The target is peptide-methionine (S)-S-oxide reductase from Eumetazoa, possibly a single domain of it.

Target sequence: FWFPEAQFGCADGVIRTKVGYTGGKKEYPTYYSLGDHTETVQLAYDPKETTYRNLLSMFWANHDSTTCHKNQYMSAIFYHDEEQQREAEMTKEEHQKKVKKSIATKVLPAEKFYDAENYHQKYILRNTPNLLASLGLNNEELKNSHVAARLNGYLGGYSNLTKFNAEVSKLDLSEEQADMVRKLIAYR

Starting minibinder: MEGMSFAEFYAKAERILKRRGLLEEAFEEIRRRAGPAWDSIGSEASNRRFRDVAIEVFEEFLRQ

Predicted starting complex, target first:
Amino acid sequence: FWFPEAQFGCADGVIRTKVGYTGGKKEYPTYYSLGDHTETVQLAYDPKETTYRNLLSMFWANHDSTTCHKNQYMSAIFYHDEEQQREAEMTKEEHQKKVKKSIATKVLPAEKFYDAENYHQKYILRNTPNLLASLGLNNEELKNSHVAARLNGYLGGYSNLTKFNAEVSKLDLSEEQADMVRKLIAYR
Amino acid sequence: MEGMSFAEFYAKAERILKRRGLLEEAFEEIRRRAGPAWDSIGSEASNRRFRDVAIEVFEEFLRQ
């Protein structure tokens, strides 16, 4: 769930990303004791800027939907209402036309989401400790931070320098912070 | 929100409130007011609720 968080973190209209566990019955799961839960990414998005369908398009474009995995690493889409279920099923059918193998991805109703441990949140950003420290965010703030989500995405390689440079003032970054990100994008 | 997108406003408010030492408190107030929408952000309605509450709370905290 580290790379999908980064992928969505720099997507237009996504406000907040969190990683966690859902789809199972065990209460208070952990990375090493999650029972039948699936690792997943929860997204807050601005409906004026993007849609569930747009986010599904990103999902399908950016992972191998044909590999069958155990529950922890299962490919899954969790819907919160009938419209989302319909969009997930429809986009699954559309994607099936593009791939030769049968799609293994499951479309499941959303259930309780349990936040993953702090060291999983914004995992890629945490691998740049000088930049992370410059933000000054504690663990709870980091989970809810739009700035952290965007930076995590840029550092993950899911966008480009041109888009980052256009966004620097919108994220209220210092030039020192911006230069750190630019160097990391360039060295990829 | 003077013509800003929600994403830009959220980011700027987040940075300002962090410098003031109020960010964690602001996030907790958003969580309290948004209720299930904070934890169950999947439907369009829940995302609208989250947005509306976040704007209101950030504006209140920024006026302090």

All structures and effects below were computed from predicted complexes rather than measured.

## Variant 1

The first replacements were Y10R, R15Y and K18Y, all in the binder's first helix. Y10 had rested against target I15 and H146, R15 had touched V147 and D172, and K18 had formed a salt bridge with E141. The combination was computed to be unfavorable and was dropped. The binder could not be placed reliably, so the new contacts and the cause remained unknown.

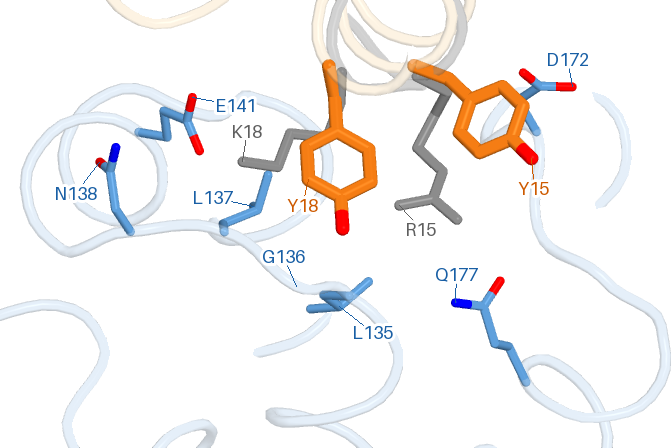
K18Y and R15Y near target L137, E141 and D172, with old side chains gray, new ones orange and target residues blue. Dashes in these pictures mark polar contacts in a single prediction; the text goes by what most predictions agree on, which may be fewer bonds.

## Variant 2

Next came E8H, E14R and R51L. E8 had touched target K170, E14 had hydrogen-bonded to S145 and the H146 backbone, and R51 had paired with D46. These replacements were predicted to destabilize the complex severely, and the starting design stayed. Again there was no trustworthy binding geometry, leaving no way to separate the charge changes.

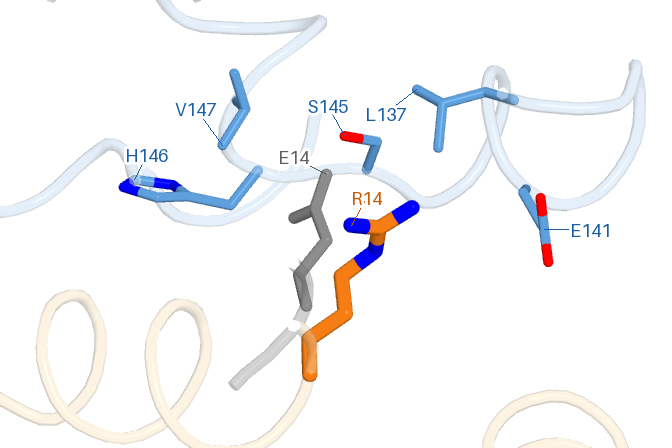
E14R near target S145, H146 and V147.

## Variant 3

I41S in the binder's long loop accompanied F50Y in its third helix. Both old residues had contacted target A44, and F50 also reached I15. The pair was computed to be neutral and was not kept. S41 traded a nonpolar contact for a hydrogen bond to the target's L43 backbone, while Y50 kept the same partners, suggesting room for a hydroxyl on that ring.

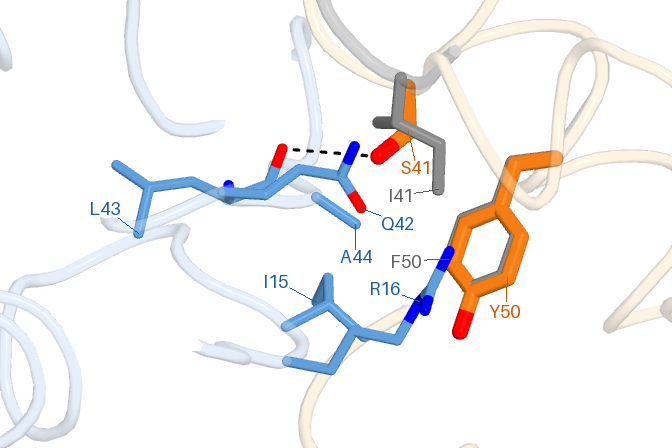
I41S and F50Y near target I15, L43 and A44.

## Variant 4

This variant combined R19K, I41L and E44D. R19 had formed a salt bridge with target D172, I41 had touched A44, and E44 had lain against P47. Predicted stability hardly moved, so none was adopted. K19 found no lasting partner, L41 stayed on target A44, and D44 hydrogen-bonded to Y45 and the Y52 backbone. The gains may have offset the losses, or the salt bridge may have mattered little.

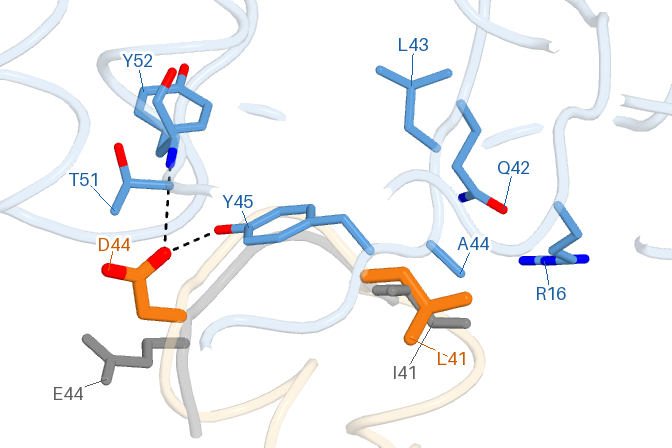
E44D and I41L near target A44, Y45 and Y52.

## Variant 5

Y10Q, E14M and E24Q went in together. Y10 had covered target I15 and H146, E14 had hydrogen-bonded to S145 and H146, and E24 had bonded to N138 while sitting near E141. The set was predicted to destabilize the complex and was discarded. Q10 bonded to the target backbone but left I15, M14 offered only nonpolar contact with L137 and S145, and Q24 lost N138. Those losses plausibly outweighed removing the like-charge pairing with target E141.

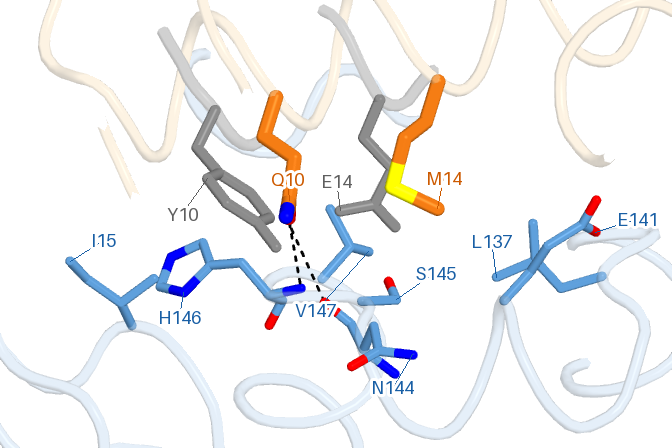
E14M and Y10Q near target I15, S145 and H146.

## Variant 6

I41P and N47Q altered the long loop and third helix. I41 had touched target A44, and N47 had hydrogen-bonded to the Y45 backbone. Together they were computed to be favorable, and this design became the current lead.

Q47, longer by a methylene, bonded to the backbones of both L43 and Y45 on a target strand. P41 retained the contact with A44, and binder D39 and S40 gained hydrogen bonds to target K18 and Q42, respectively. Proline may have stiffened the loop while glutamine supplied reach, though neither was tested alone.

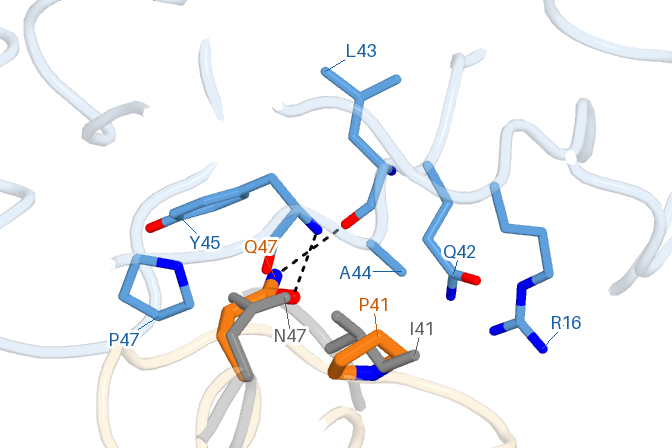
N47Q and I41P near target L43, A44 and Y45.

## Variant 7

The same loop received D39Y and P41L. The D39 backbone had bonded to target K18 and Q42, and P41 had sat against A44. The computed effect was unfavorable, and the current lead was retained. L41 touched more of the target strand, but Y39 lost the bond to target K18 and binder S40 lost its bond to Q42. Loop shape probably mattered more than added bulk.

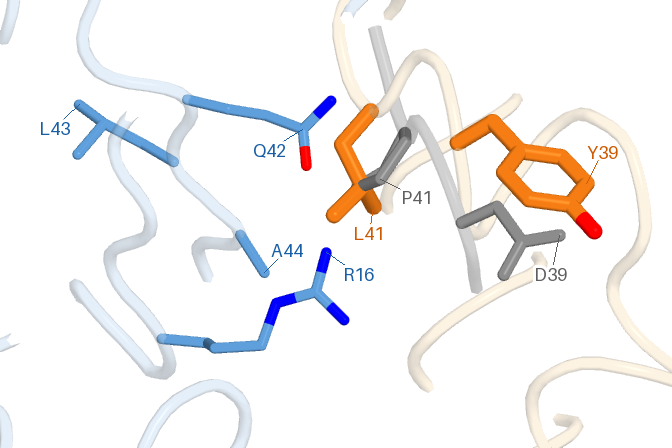
P41L and D39Y near target Q42, L43 and A44.

## Variant 8

E24S was paired with S43T. E24, in the second helix, had bonded to target N138 but placed its negative charge beside E141, while loop residue S43 had only grazed H80, D81 and Q84. The pair was predicted to stabilize the complex and was carried forward.

S24 hydrogen-bonded to both N138 and E141 on the target, and T43 settled against H80 and D81. Serine likely removed repulsion while preserving the N138 bond that glutamine had lost, although threonine's extra methyl could also have contributed.

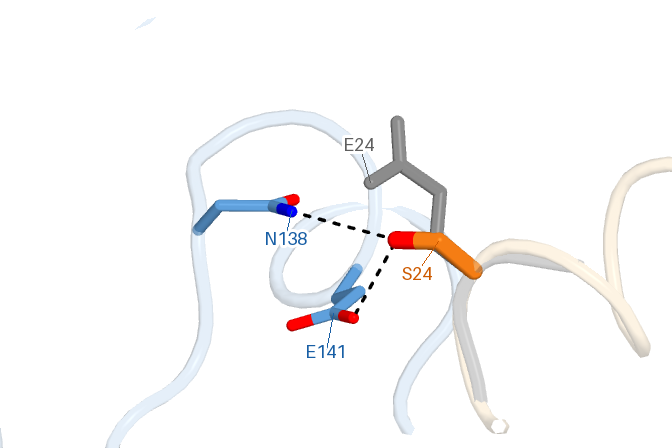
E24S near target N138 and E141.

## Variant 9

The replacements here were S5A, R15F and L23M. S5 had skimmed target E49, and L23 had touched E141. In the current lead, R15 lay against target V147 and hydrogen-bonded to Q177 and the D172 backbone. This variant was computed to be unfavorable and set aside. A5 changed little and M23 added target L137, but F15 kept only a contact with D172, and binder R19 lost its salt bridge. Phenylalanine's inability to supply arginine's hydrogen bonds was a likely cause.

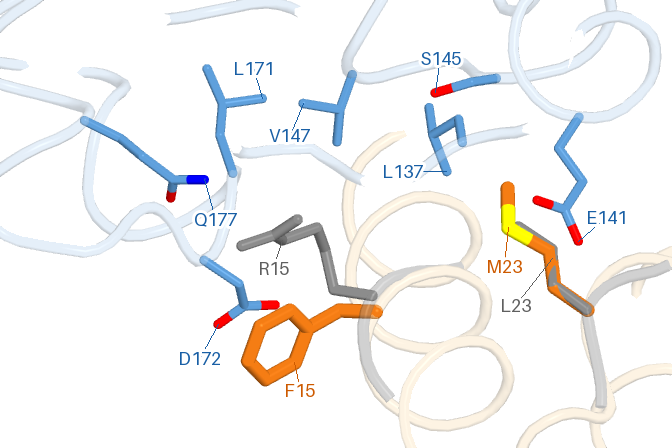
R15F and L23M near target L137, E141, D172 and Q177.

## Variant 10

Y10M and A11G changed neighbors in the first helix. Y10 had contacted target I15 and H146 and bonded to the N144 backbone, while A11 had touched L171. Destabilization of the complex was predicted, so both were left behind. M10 kept the nonpolar contacts without the hydrogen bond, and G11 only brushed the target. Either loss could have counted, as could glycine's tendency to loosen helices.

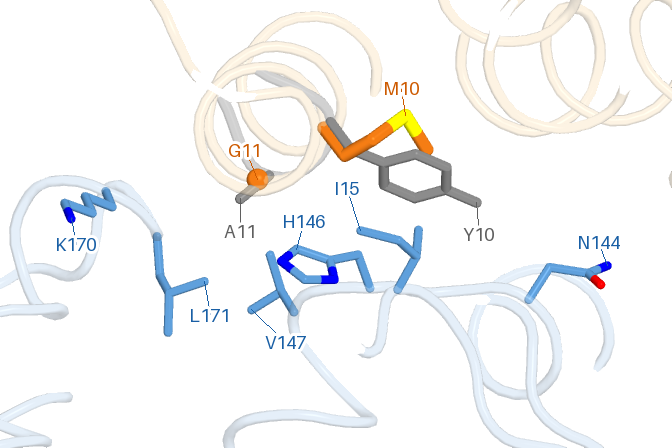
Y10M and A11G near target I15, N144, H146 and L171.

## Variant 11

E14L was tried with R48L. E14 had hydrogen-bonded to target S145 and the backbones of H146 and V147, while R48 had rested on P47. The result was computed to be unfavorable, and the current lead stood. L48 still touched target P47, but L14 kept only a nonpolar contact with S145, and nearby binder residues slipped off V147, K170 and L171. The missing carboxylate, well suited to accepting bonds from backbone amides, seemed the likelier cause.

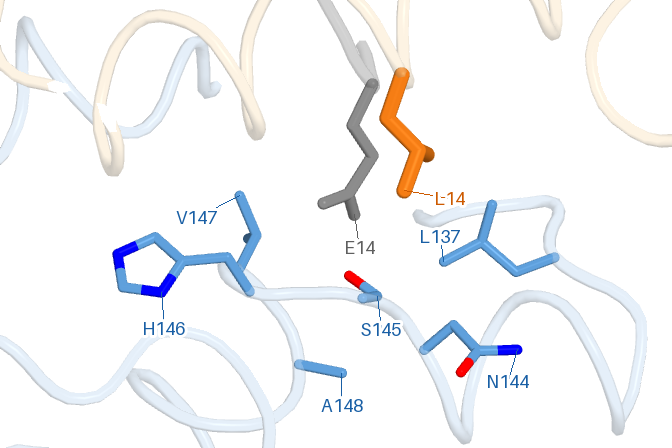
E14L near target S145, H146 and V147.

## Variant 12

The same positions took E14Y and R48K, again replacing the glutamate bonded to target S145, H146 and V147 and the arginine beside P47. This pair was predicted to destabilize the complex and was not kept. Y14 bonded instead to the backbones of target E141 and S145, binder K48 scarcely reached P47, and the same neighboring contacts disappeared. New hydrogen bonds apparently could not substitute for the glutamate's.

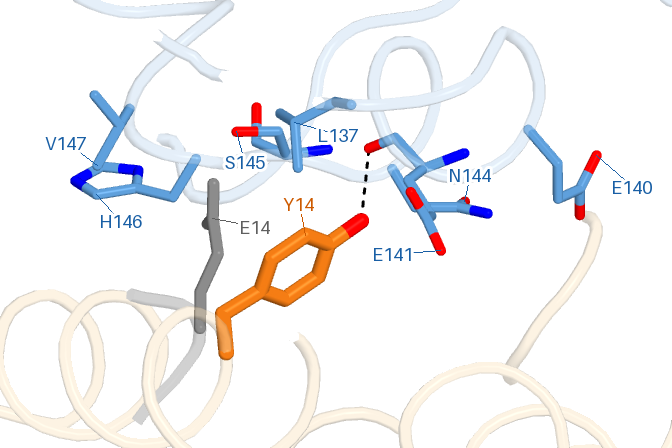
E14Y near target E141, N144 and S145.

## Variant 13

S5T, I16A and R48L followed. S5 had lightly touched target E49, I16 had no persistent partner, and R48 had lain against P47. The set was computed to be favorable and became the current lead.

T5 made fuller contact with target E49, A16 stayed clear of the target, and L48 remained on P47, a reasonable nonpolar match. These small differences did not clearly explain the gain. The tolerance of R48L here did point further toward E14L as the problem in variant 11.

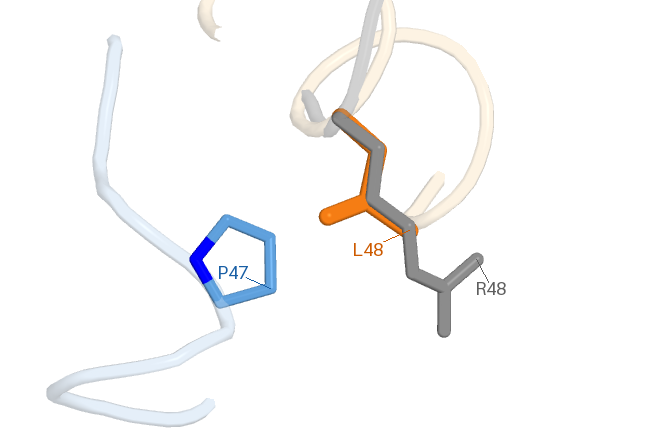
R48L beside target P47.

## Variant 14

F6E was combined with Y10M. Both aromatic residues had contacted target I15, with F6 also touching D46 and Y10 reaching H146 and N144. A large destabilization of the complex was predicted, and neither was adopted. E6 put a negative charge near target D46, while M10 was left with only glancing contacts. Repulsion and the loss of aromatic cover over target I15 probably compounded each other.

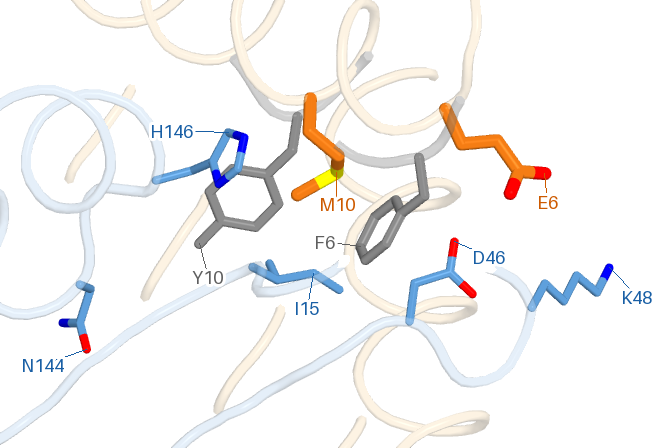
Y10M and F6E near target I15, D46 and H146.

## Variant 15

This variant carried K18S and S40D. Binder K18 had paired with target E141, bonded to the G136 backbone and touched L137, while S40 had hydrogen-bonded to Q42. The computed effect was essentially neutral, leaving the current lead in place. D40 preserved the bond to target Q42, whereas S18 was nearly out of contact. The lysine's interactions thus seemed dispensable, unless D40 compensated for them.

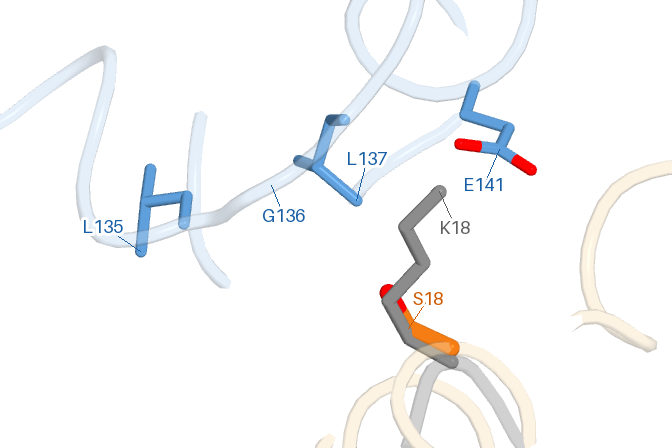
K18S near target G136, L137 and E141.

## Variant 16

E8W, R15Y and R51H were introduced together. E8 had touched target K170, R15 had bonded to D172 and Q177, and R51 had formed a salt bridge with D46. They were computed to be strongly unfavorable and were discarded. W8 still touched target K170, but Y15 lost the hydrogen bonds, and H51 exchanged the salt bridge for a bond to the Y45 backbone. Removing both arginines beside target aspartates was a plausible cause, though the bulky tryptophan may have shared responsibility.

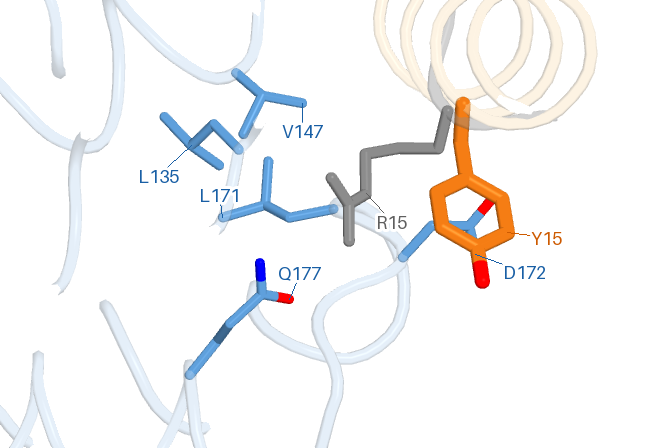
R15Y near target V147, D172 and Q177.

## What the predictions favor

The best design came from variant 13 and carried S5T, I16A, E24S, I41P, S43T, N47Q and R48L. Its complex was confidently modelled and predicted to be far more stable than the starting one.

Final sequence: MEGMTFAEFYAKAERALKRRGLLSEAFEEIRRRAGPAWDSPGTEASQLRFRDVAIEVFEEFLRQ

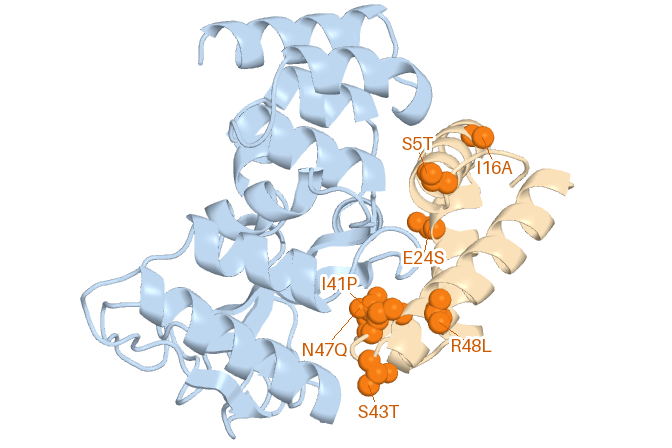
The whole final complex, with the target pale blue, the binder pale orange and side chains that differ from the start as orange spheres.

Because replacements came in groups, the preferences at individual positions are inferences. The predictions favored keeping the binder's aromatic F6, Y10 and F50 around target I15, with the Y10 hydroxyl available to the N144 backbone. They also favored glutamate at 14 for the target's S145 to V147 segment, arginine at 15 for D172 and Q177, and arginine at 51 for D46.

The gains came with proline at binder position 41 and glutamine at 47 along the target's Q42 to Y45 strand, a small neutral hydrogen bonder at 24 beside N138 and E141, and modest added contact from threonines at 5 and 43. Leucine was acceptable at 48, and the salt bridges from binder K18 and R19 appeared less important.

The predictions argued against placing acidic side chains next to target D46 or E141, removing the binder's aromatic rings at 6 and 10, disturbing its loop at 39 and 41, or trading the polar anchors at 14, 15 and 51 for nonpolar or aromatic residues.